# Tuning a minibinder against an exo-alpha-sialidase

The starting design is a helical, 67-residue minibinder directed at an exo-alpha-sialidase from Streptosporangiales.

Target sequence: MTRRSQRRALSLILATFVAWSQVTPAAHADPRPAQIEAWQQSTSVRLQADGSLSDVLAISPGDVWAVGQQEIWDVWKNRGTIRHWNGSRWAEIGIRDNTAAGNLRGLAAVSSSDVWAVGDGHDGLPFLAHGDQAGFDRVRPLCDPPGSDRVRPPCLRAGDWLGGIDAKSGKVVAVGSREKNGLILTGQGNNWTVQATKEQGALYAVSGGFAVGDTGTEPLIVHYSGGSWKSMPLPSIPGGYLRDVQVDNSKRALAVGGVYRGPGDISPLALTWNGKRWRELRLPRSEARLYGVTGDGKGRYWMTGYDPARAAEPFMLRCEKGDCETIRGGAQQGRSSVRLQAVAYLAGKSTVWAVGHAVDTKDRYTDVVESFAPRTTTSKS

Starting design: MTDERLLRILNEILKDPKLGPIERVQYKDLKKYVEKAETEEEIETSEELLKWIYMDNHGEHVSALQL

A model of the two together, with the target as the first chain:
Amino acid sequence: MTRRSQRRALSLILATFVAWSQVTPAAHADPRPAQIEAWQQSTSVRLQADGSLSDVLAISPGDVWAVGQQEIWDVWKNRGTIRHWNGSRWAEIGIRDNTAAGNLRGLAAVSSSDVWAVGDGHDGLPFLAHGDQAGFDRVRPLCDPPGSDRVRPPCLRAGDWLGGIDAKSGKVVAVGSREKNGLILTGQGNNWTVQATKEQGALYAVSGGFAVGDTGTEPLIVHYSGGSWKSMPLPSIPGGYLRDVQVDNSKRALAVGGVYRGPGDISPLALTWNGKRWRELRLPRSEARLYGVTGDGKGRYWMTGYDPARAAEPFMLRCEKGDCETIRGGAQQGRSSVRLQAVAYLAGKSTVWAVGHAVDTKDRYTDVVESFAPRTTTSKS
Amino acid sequence: MTDERLLRILNEILKDPKLGPIERVQYKDLKKYVEKAETEEEIETSEELLKWIYMDNHGEHVSALQL
Repeated sequence: MTRRSQRRALSLILATFVAWSQVTPAAHADPRPAQIEAWQQSTSVRLQADGSLSDVLAISPGDVWAVGQQEIWDVWKNRGTIRHWNGSRWAEIGIRDNTAAGNLRGLAAVSSSDVWAVGDGHDGLPFLAHGDQAGFDRVRPLCDPPGSDRVRPPCLRAGDWLGGIDAKSGKVVAVGSREKNGLILTGQGNNWTVQATKEQGALYAVSGGFAVGDTGTEPLIVHYSGGSWKSMPLPSIPGGYLRDVQVDNSKRALAVGGVYRGPGDISPLALTWNGKRWRELRLPRSEARLYGVTGDGKGRYWMTGYDPARAAEPFMLRCEKGDCETIRGGAQQGRSSVRLQAVAYLAGKSTVWAVGHAVDTKDRYTDVVESFAPRTTTSKS
Repeated sequence: MTDERLLRILNEILKDPKLGPIERVQYKDLKKYVEKAETEEEIETSEELLKWIYMDNHGEHVSALQL
């Protein structure tokens, strides 16, 4: 019997020892029976046409939001979609001018009644929307102070791109690019401002005062301090790029993406924040690139993406205390690939939901919702 | 697809002012790879890389780009 069996056999040894001395402790099996965690059956929000989910946000187990697109075969008619999980089913939530919305790329919420989406507009502008379960309306920010008799100019211009969004207590931050620089839109209601980064680059995600992306040659992180967004010192990682960030608090964050070294040569990238500096986190080797990150707020992180070397397997990394492990799902029959574009932690459940799409052997795109959760019991058959 | 069609698609993508900076590097490198490709396997590899990059960057299938 192994050491583990000896500690489970502590139940047996407790049964044989118990009259004579030593074993306290059902709790002292080594290790404690680990929570057995597994991928659950893959599900879908049931898009009505070929599409993908781009982002996911969990407020509670009965209040999960996802955004993306469908009708991807027609670049003039691809259609943004907003989906809501009520604890038992997904429903589509209306956008009051949904023909104007292309891919919706980012999702944030202050509460279940104060939800924001950002993405592409078919009018050449970013599409920013606000709503709740009753529906969403497009927001067109104006940048001058409210109450002026003067006409205020639009905050956004043709050619602007916004894909990342965060929301707190009635303040929204959306990030992307304008021309060759990162773009940051901040505000609510009638009070909006924009800032372009001084560095050339683009931003893709924002959380807790950090926005992340790349310059084309290096990763890029900017931080809100002293009334403006300023670049952060980073280790040099030629070809590095960041696509998502999870911020636990002012002393702990994780930003994720990839390192591009040439055609077909990408590896995963993670940078950690300790309150003073960003440092590279060592990851298991793979050809994966990371699209999304979530956390429990306590230093455990789950990261999802795509590994072209094992394209049909759902791909995730889990990290705790600097130790990272690869967690792959099974390849479902009939899938050529699966991409997990975003991931959210369901608070209090040790459960993550990841969203994206699968491609089948007929090149059809189906949305997926993959879930990874502890199992509480397992029966042998 | 032929290398001529693949190059037309890459040139059209590279005209997009909203293309992100690292994606622009990837498409430029892929274009150079395609320009040097001599085997059917190299062209097939290039097509797979293009589909991956385009879907992730644009959220649309590359076949929707009508070139």

All structures and binding effects described here are computed rather than measured.

Binder helix 2 lies along target D214, Y241 and Y260, while helix 3 reaches target Y291, R339, H357 and Y365. Binder K18, in a loop, rests against target G159 and W161, and helix 4 meets target W73. Mutations always refer to the binder, and each design is compared with the parent sequence, meaning the best one so far.

## 1. D29L

Problem: Binder D29, in helix 2, hydrogen-bonds to target Y260 and sits against Y260 and P263. What does leucine do here?

Solution: D29L is expected to reduce affinity greatly, so the parent sequence stays. No reliable binding arrangement emerges. Leucine's side chain cannot form hydrogen bonds, so the lost link to the tyrosine is a plausible cause.

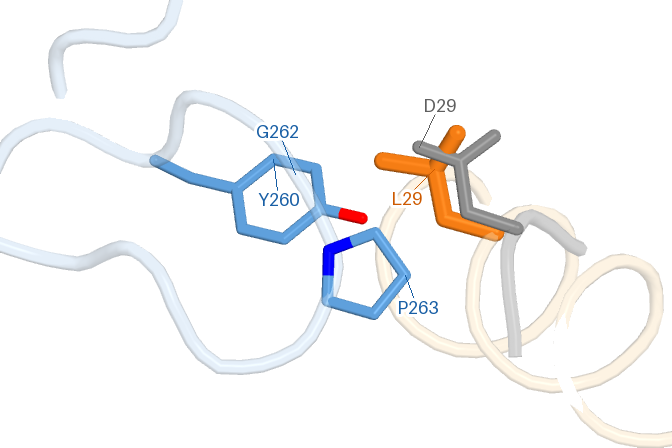
D29L laid onto the parent's pose near target Y260, G262 and P263, with the old side chain gray, the new one orange and target residues blue. Throughout, dashed lines are the polar contacts of just the one model drawn; the description keeps to bonds found in a majority of the models.

## 2. D56Y+H61M

Problem: Binder D56, in helix 3, hydrogen-bonds to target Y291 and forms a salt bridge with R339. Binder H61, in a loop, has no lasting contact. How do tyrosine at 56 and methionine at 61 fare?

Solution: The pair is predicted to be severely deleterious and is dropped. The binder cannot be placed with confidence. Tyrosine may crowd a polar site suited to a short side chain, although the effects of the mutations cannot be separated.

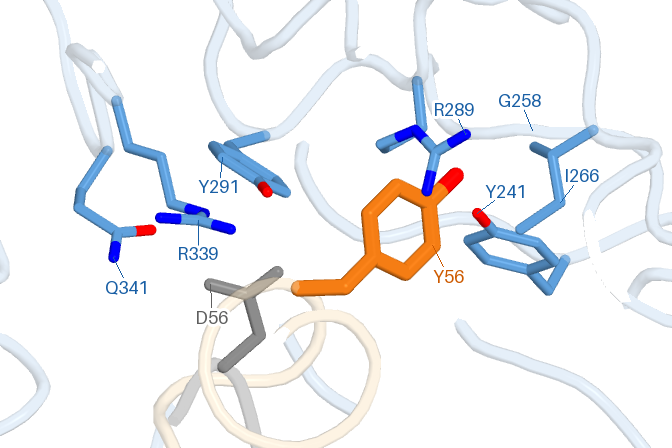
D56Y laid onto the parent's pose, with target residues including R289, Y291, R339 and Q341.

## 3. Y33Q+M55Q

Problem: Binder Y33, in helix 2, makes no consistent contact, while M55, in helix 3, leans on target H357 and Y365. What happens when both become glutamine?

Solution: The modelled interaction gets stronger, and both mutations enter the parent sequence. Binder Q55 lies against target R339 and hydrogen-bonds to R339 and Y365, whereas binder Q33 only grazes target P263. An amide can donate and accept hydrogen bonds, which may suit the surroundings of position 55, but neither mutation is tested alone.

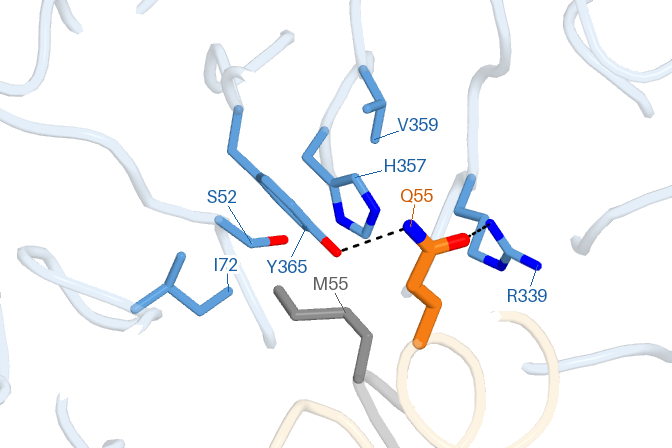
M55Q among target residues including R339, H357, V359 and Y365.

## 4. V62I

Problem: Binder V62, in helix 4, touches target W73. Does the slightly larger isoleucine change anything?

Solution: V62I is predicted to be neutral and is not kept. Binder I62 has no stable contact, but binder A64 meets target W73. Hydrogen bonds also appear from binder E60 to target Q69 and from the binder's H61 backbone to target Y365. These gains may offset the loss.

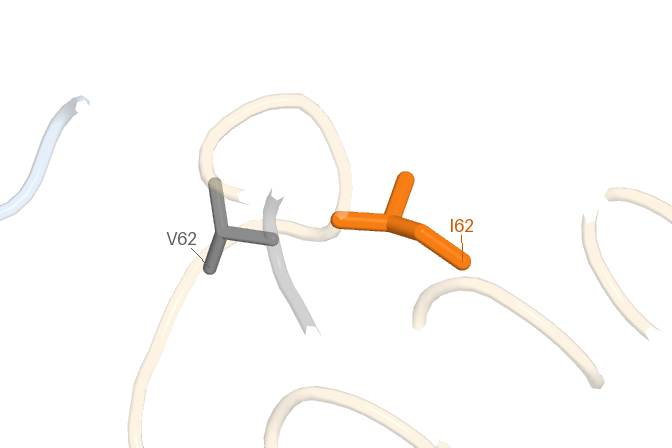
V62I with the old binder laid onto the new pose and no target residue near enough to draw.

## 5. W52D

Problem: Binder W52, in helix 3, rests on target P308. What follows from exchanging this large aromatic residue for a small acidic one?

Solution: W52D is expected to enhance affinity and is carried forward. Binder D52 forms a salt bridge with target R339. The benefit could come from that pairing, from clearing a bulky ring out of a polar neighbourhood, or from both.

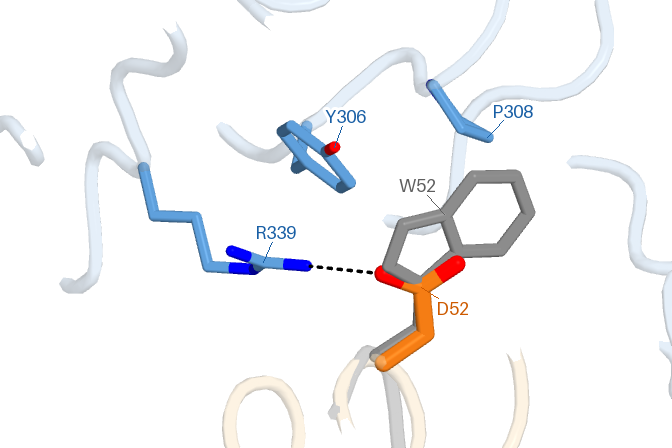
W52D beside target Y306, P308 and R339.

## 6. Q33T

Problem: In the current parent sequence, binder Q33 sits against target P263. How does the shorter, branched threonine compare?

Solution: The modelled interaction is about as strong as before, so Q33 stays. Binder T33 only brushes target P263, while binder D52 gains a salt bridge with target R289. Close contact from position 33 probably contributes little.

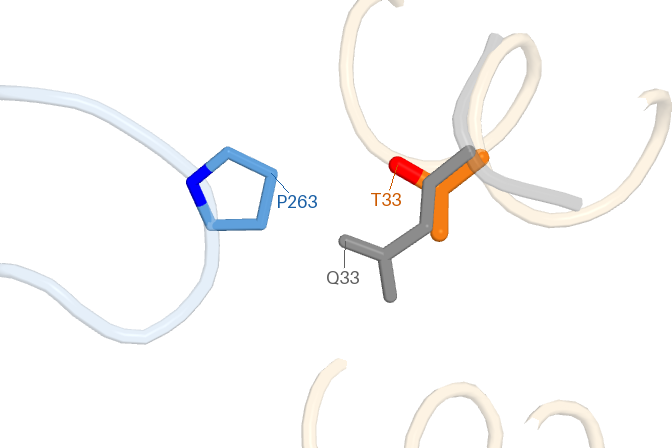
Q33T next to target P263.

## 7. L65M

Problem: Binder L65, in helix 4, has no regular partner on the target. What is the effect of the more flexible methionine?

Solution: The mutation is predicted to be harmless, but it is not adopted. Binder M65 finds no partner either. Binder E60 trades its salt bridge with target R105 for contact with target Q69 and I72, and binder H61 meets target W73. These rearrangements may roughly cancel.

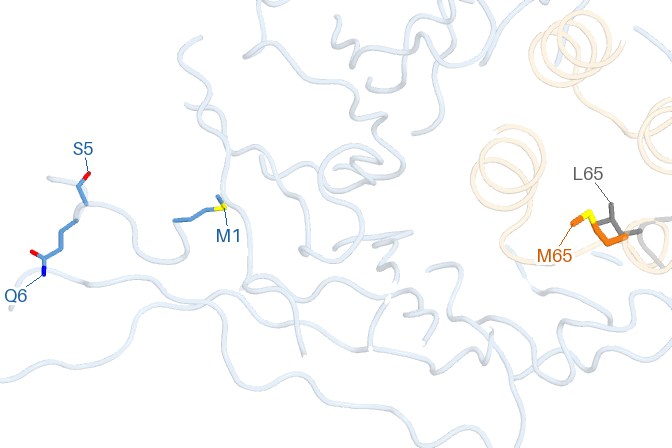
L65M with target M1, S5 and Q6.

## 8. H58G

Problem: Binder H58, in the loop after helix 3, touches target Q341 and hydrogen-bonds to it. What happens when glycine removes the side chain?

Solution: H58G is predicted to be beneficial and joins the parent sequence. Binder G58 only skims target S52, Q69, I72, Q341, H357 and Y365, but the pose shifts. Salt bridges form between binder K51 and target D363, and between binder D52 and target R289. Binder Q55 exchanges its hydrogen bond to target Y365 for one to S337.

Glycine's small size and backbone freedom may let helix 3 settle more closely. A side chain can make a sensible contact of its own and still hinder its neighbours.

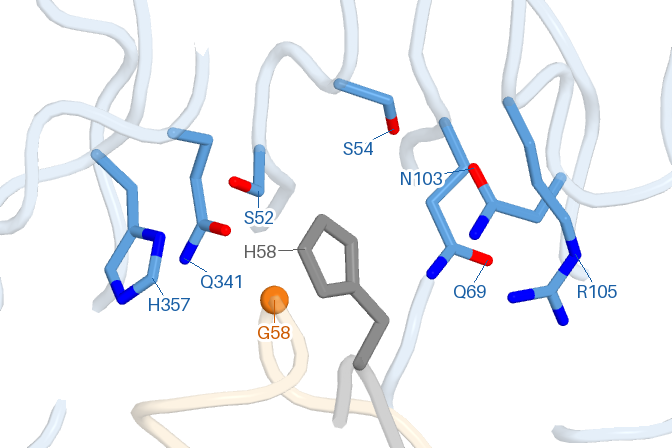
H58G among target residues including S52, Q69, Q341 and H357.

## 9. D52S

Problem: Binder D52 now forms salt bridges with target R289 and R339. How does uncharged serine perform in its place?

Solution: Predicted affinity hardly moves, and D52 remains. Binder S52 makes only glancing contact with those arginines. Elsewhere, binder E23 gains a salt bridge with target R243, and binder Q55 loses its hydrogen bond to target S337. The new bridge may compensate, or the advantage of W52D may lie mainly in removing tryptophan.

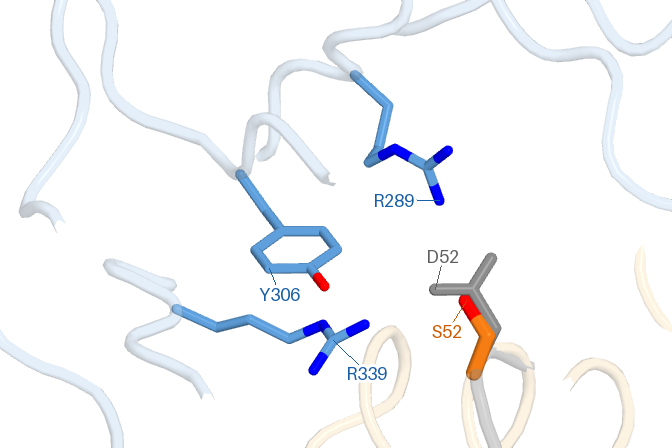
D52S near target R289, Y306 and R339.

## 10. D3K

Problem: Binder D3, in helix 1, has no persistent target contact. Does reversing its charge matter?

Solution: The reversal is predicted to be neutral and is set aside. Binder K3 also stays off the target, which probably explains the result. Binder E23 pairs with target R243, while the salt bridge from binder K51 to target D363 disappears.

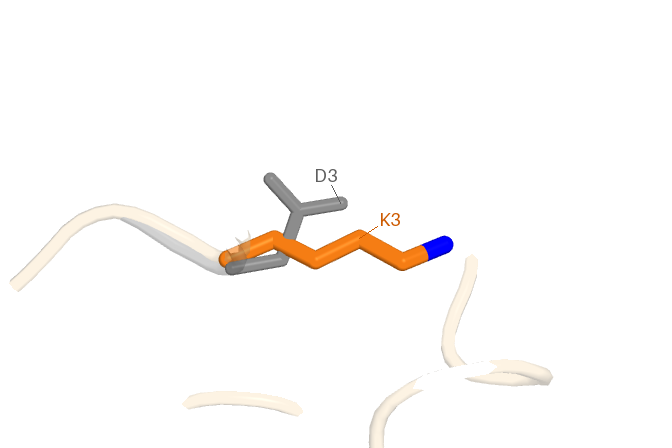
D3K, with no target residue close enough to draw.

## 11. E48K

Problem: Binder E48 belongs to helix 3 but does not engage the target steadily. What does a positive lysine do there?

Solution: E48K is expected to leave affinity about the same, so the parent sequence stands. Binder K48 remains unengaged. The bridge from binder E23 to target R243 appears, and binder V25 loses contact with target G216. Even on an interface helix, a charge without a partner seems to matter little.

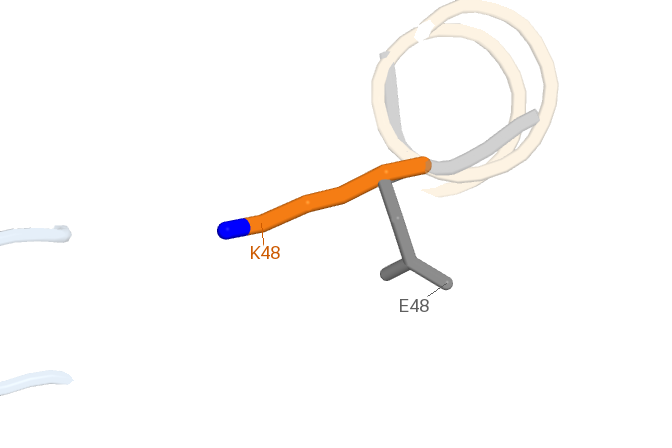
E48K, with no target residue within drawing range.

## 12. I22H

Problem: Binder I22, in helix 2, nestles among target D214, G216, G239, Y241 and Y260, with a backbone hydrogen bond to D214. How does histidine compare?

Solution: The modelled interaction holds steady, and I22 is retained. Binder H22 keeps the backbone bond and contacts target Y204, D214 and Y241. Binder D56 adds a backbone hydrogen bond to target R243. The ring apparently supplies comparable packing, and a backbone bond needs no particular side chain.

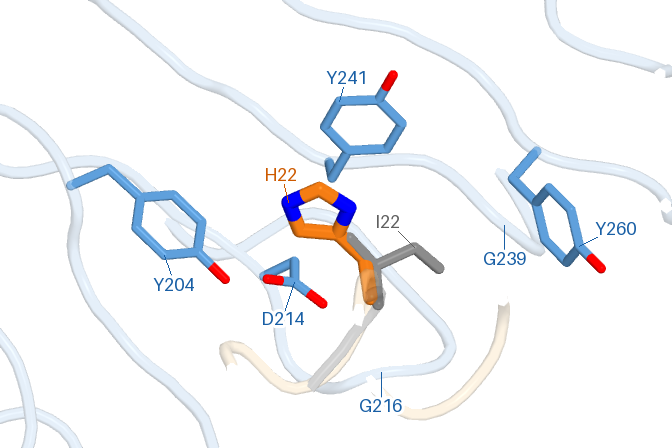
I22H with target Y204, D214, G216, G239, Y241 and Y260.

## 13. D52S+V62A

Problem: Binder D52 pairs with target R289 and R339, and binder V62 now touches target I72, W73 and Y365. What results from shrinking both, to serine and alanine?

Solution: Together they are predicted to be harmless, though neither is carried forward. Binder S52 hydrogen-bonds to target R339, and binder A62 keeps only target W73. As with D52S alone, binder E23 gains target R243 and binder Q55 loses its bond to target S337. Comparison with design 9 suggests that valine's extra packing adds little.

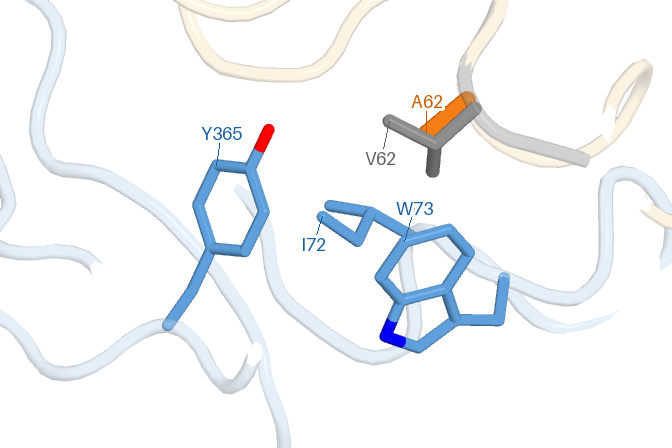
V62A facing target I72, W73 and Y365.

## 14. D56N

Problem: Binder D56 has salt bridges with target R289 and R339, a hydrogen bond to Y291 and a backbone bond to Q341. What happens with asparagine, similar in shape but uncharged?

Solution: D56N is predicted to be neutral, and aspartate stays. Binder N56 hydrogen-bonds to target R289, Y291 and R339 and keeps the backbone bond. Binder E23 pairs with target R243 and binder S63 meets target D74, while binder Q55 loses its bond to target S337 and its packing against Y365. Size and hydrogen bonding seem more important here than charge.

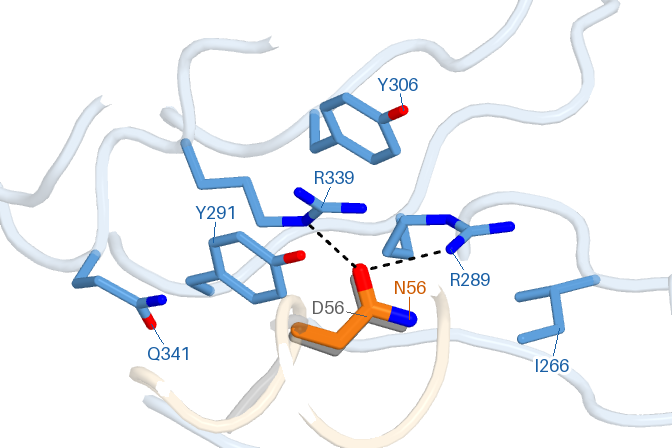
D56N among target residues including R289, Y291, R339 and Q341.

## 15. V62M

Problem: Binder V62 lies against target I72, W73 and Y365. What does methionine's longer reach do?

Solution: Expected affinity is essentially unchanged, so V62 stays. Binder M62 touches the same residues, and binder Q55 loses its hydrogen bond to target S337. This patch appears to accept several nonpolar side chains without rewarding extra bulk.

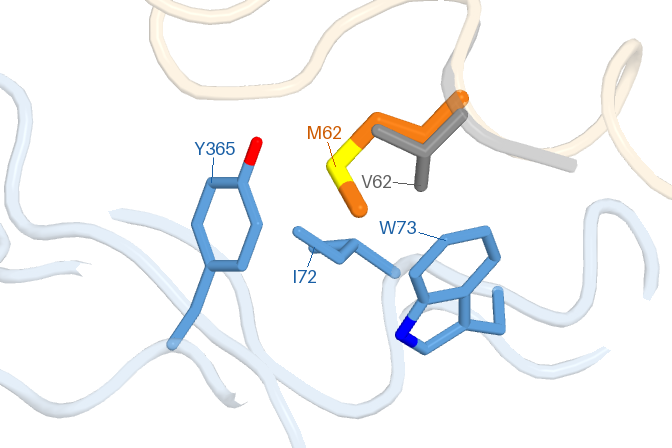
V62M against target I72, W73 and Y365.

## The best design and what the target wants

Design 8 is the best overall, carrying Y33Q+W52D+M55Q+H58G. Its modelled interaction is much stronger than that of the starting design, and its interface is predicted with confidence.

Final sequence: MTDERLLRILNEILKDPKLGPIERVQYKDLKKQVEKAETEEEIETSEELLKDIYQDNGGEHVSALQL

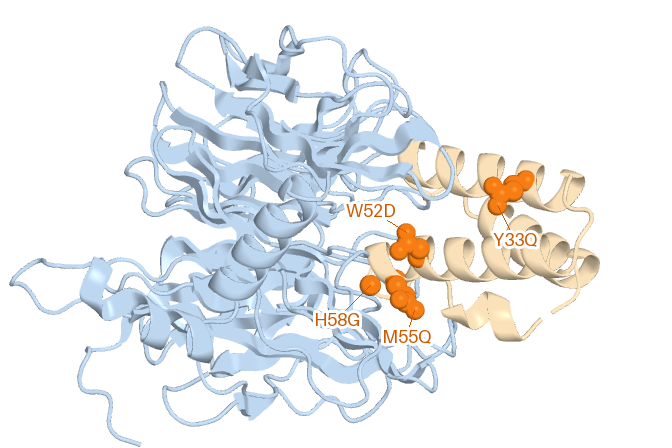
The whole final complex, with the target pale blue, the binder pale orange and side chains that differ from the start as orange spheres.

On binder helix 2, the predictions favor aspartate at 29, hydrogen-bonded to target Y260. Position 22 can use either isoleucine or histidine to pack against target D214 and Y241.

On helix 3, they favor polar side chains facing the region around target R289, Y291 and R339: aspartate or serine at 52, aspartate or asparagine at 56, and glutamine at 55, whose support comes jointly with Y33Q. Glycine is preferred to histidine at binder position 58, probably because it lets this helix settle. A small or medium nonpolar residue at binder position 62 suffices beside target W73, while the mutations tried at 3, 48 and 65 make little predicted difference.

The predictions argue against leucine at binder position 29, tryptophan at 52 and, less certainly because it is only tested with H61M, tyrosine at 56. Around the target's arginines, they favor compact hydrogen-bonding groups over aromatic bulk.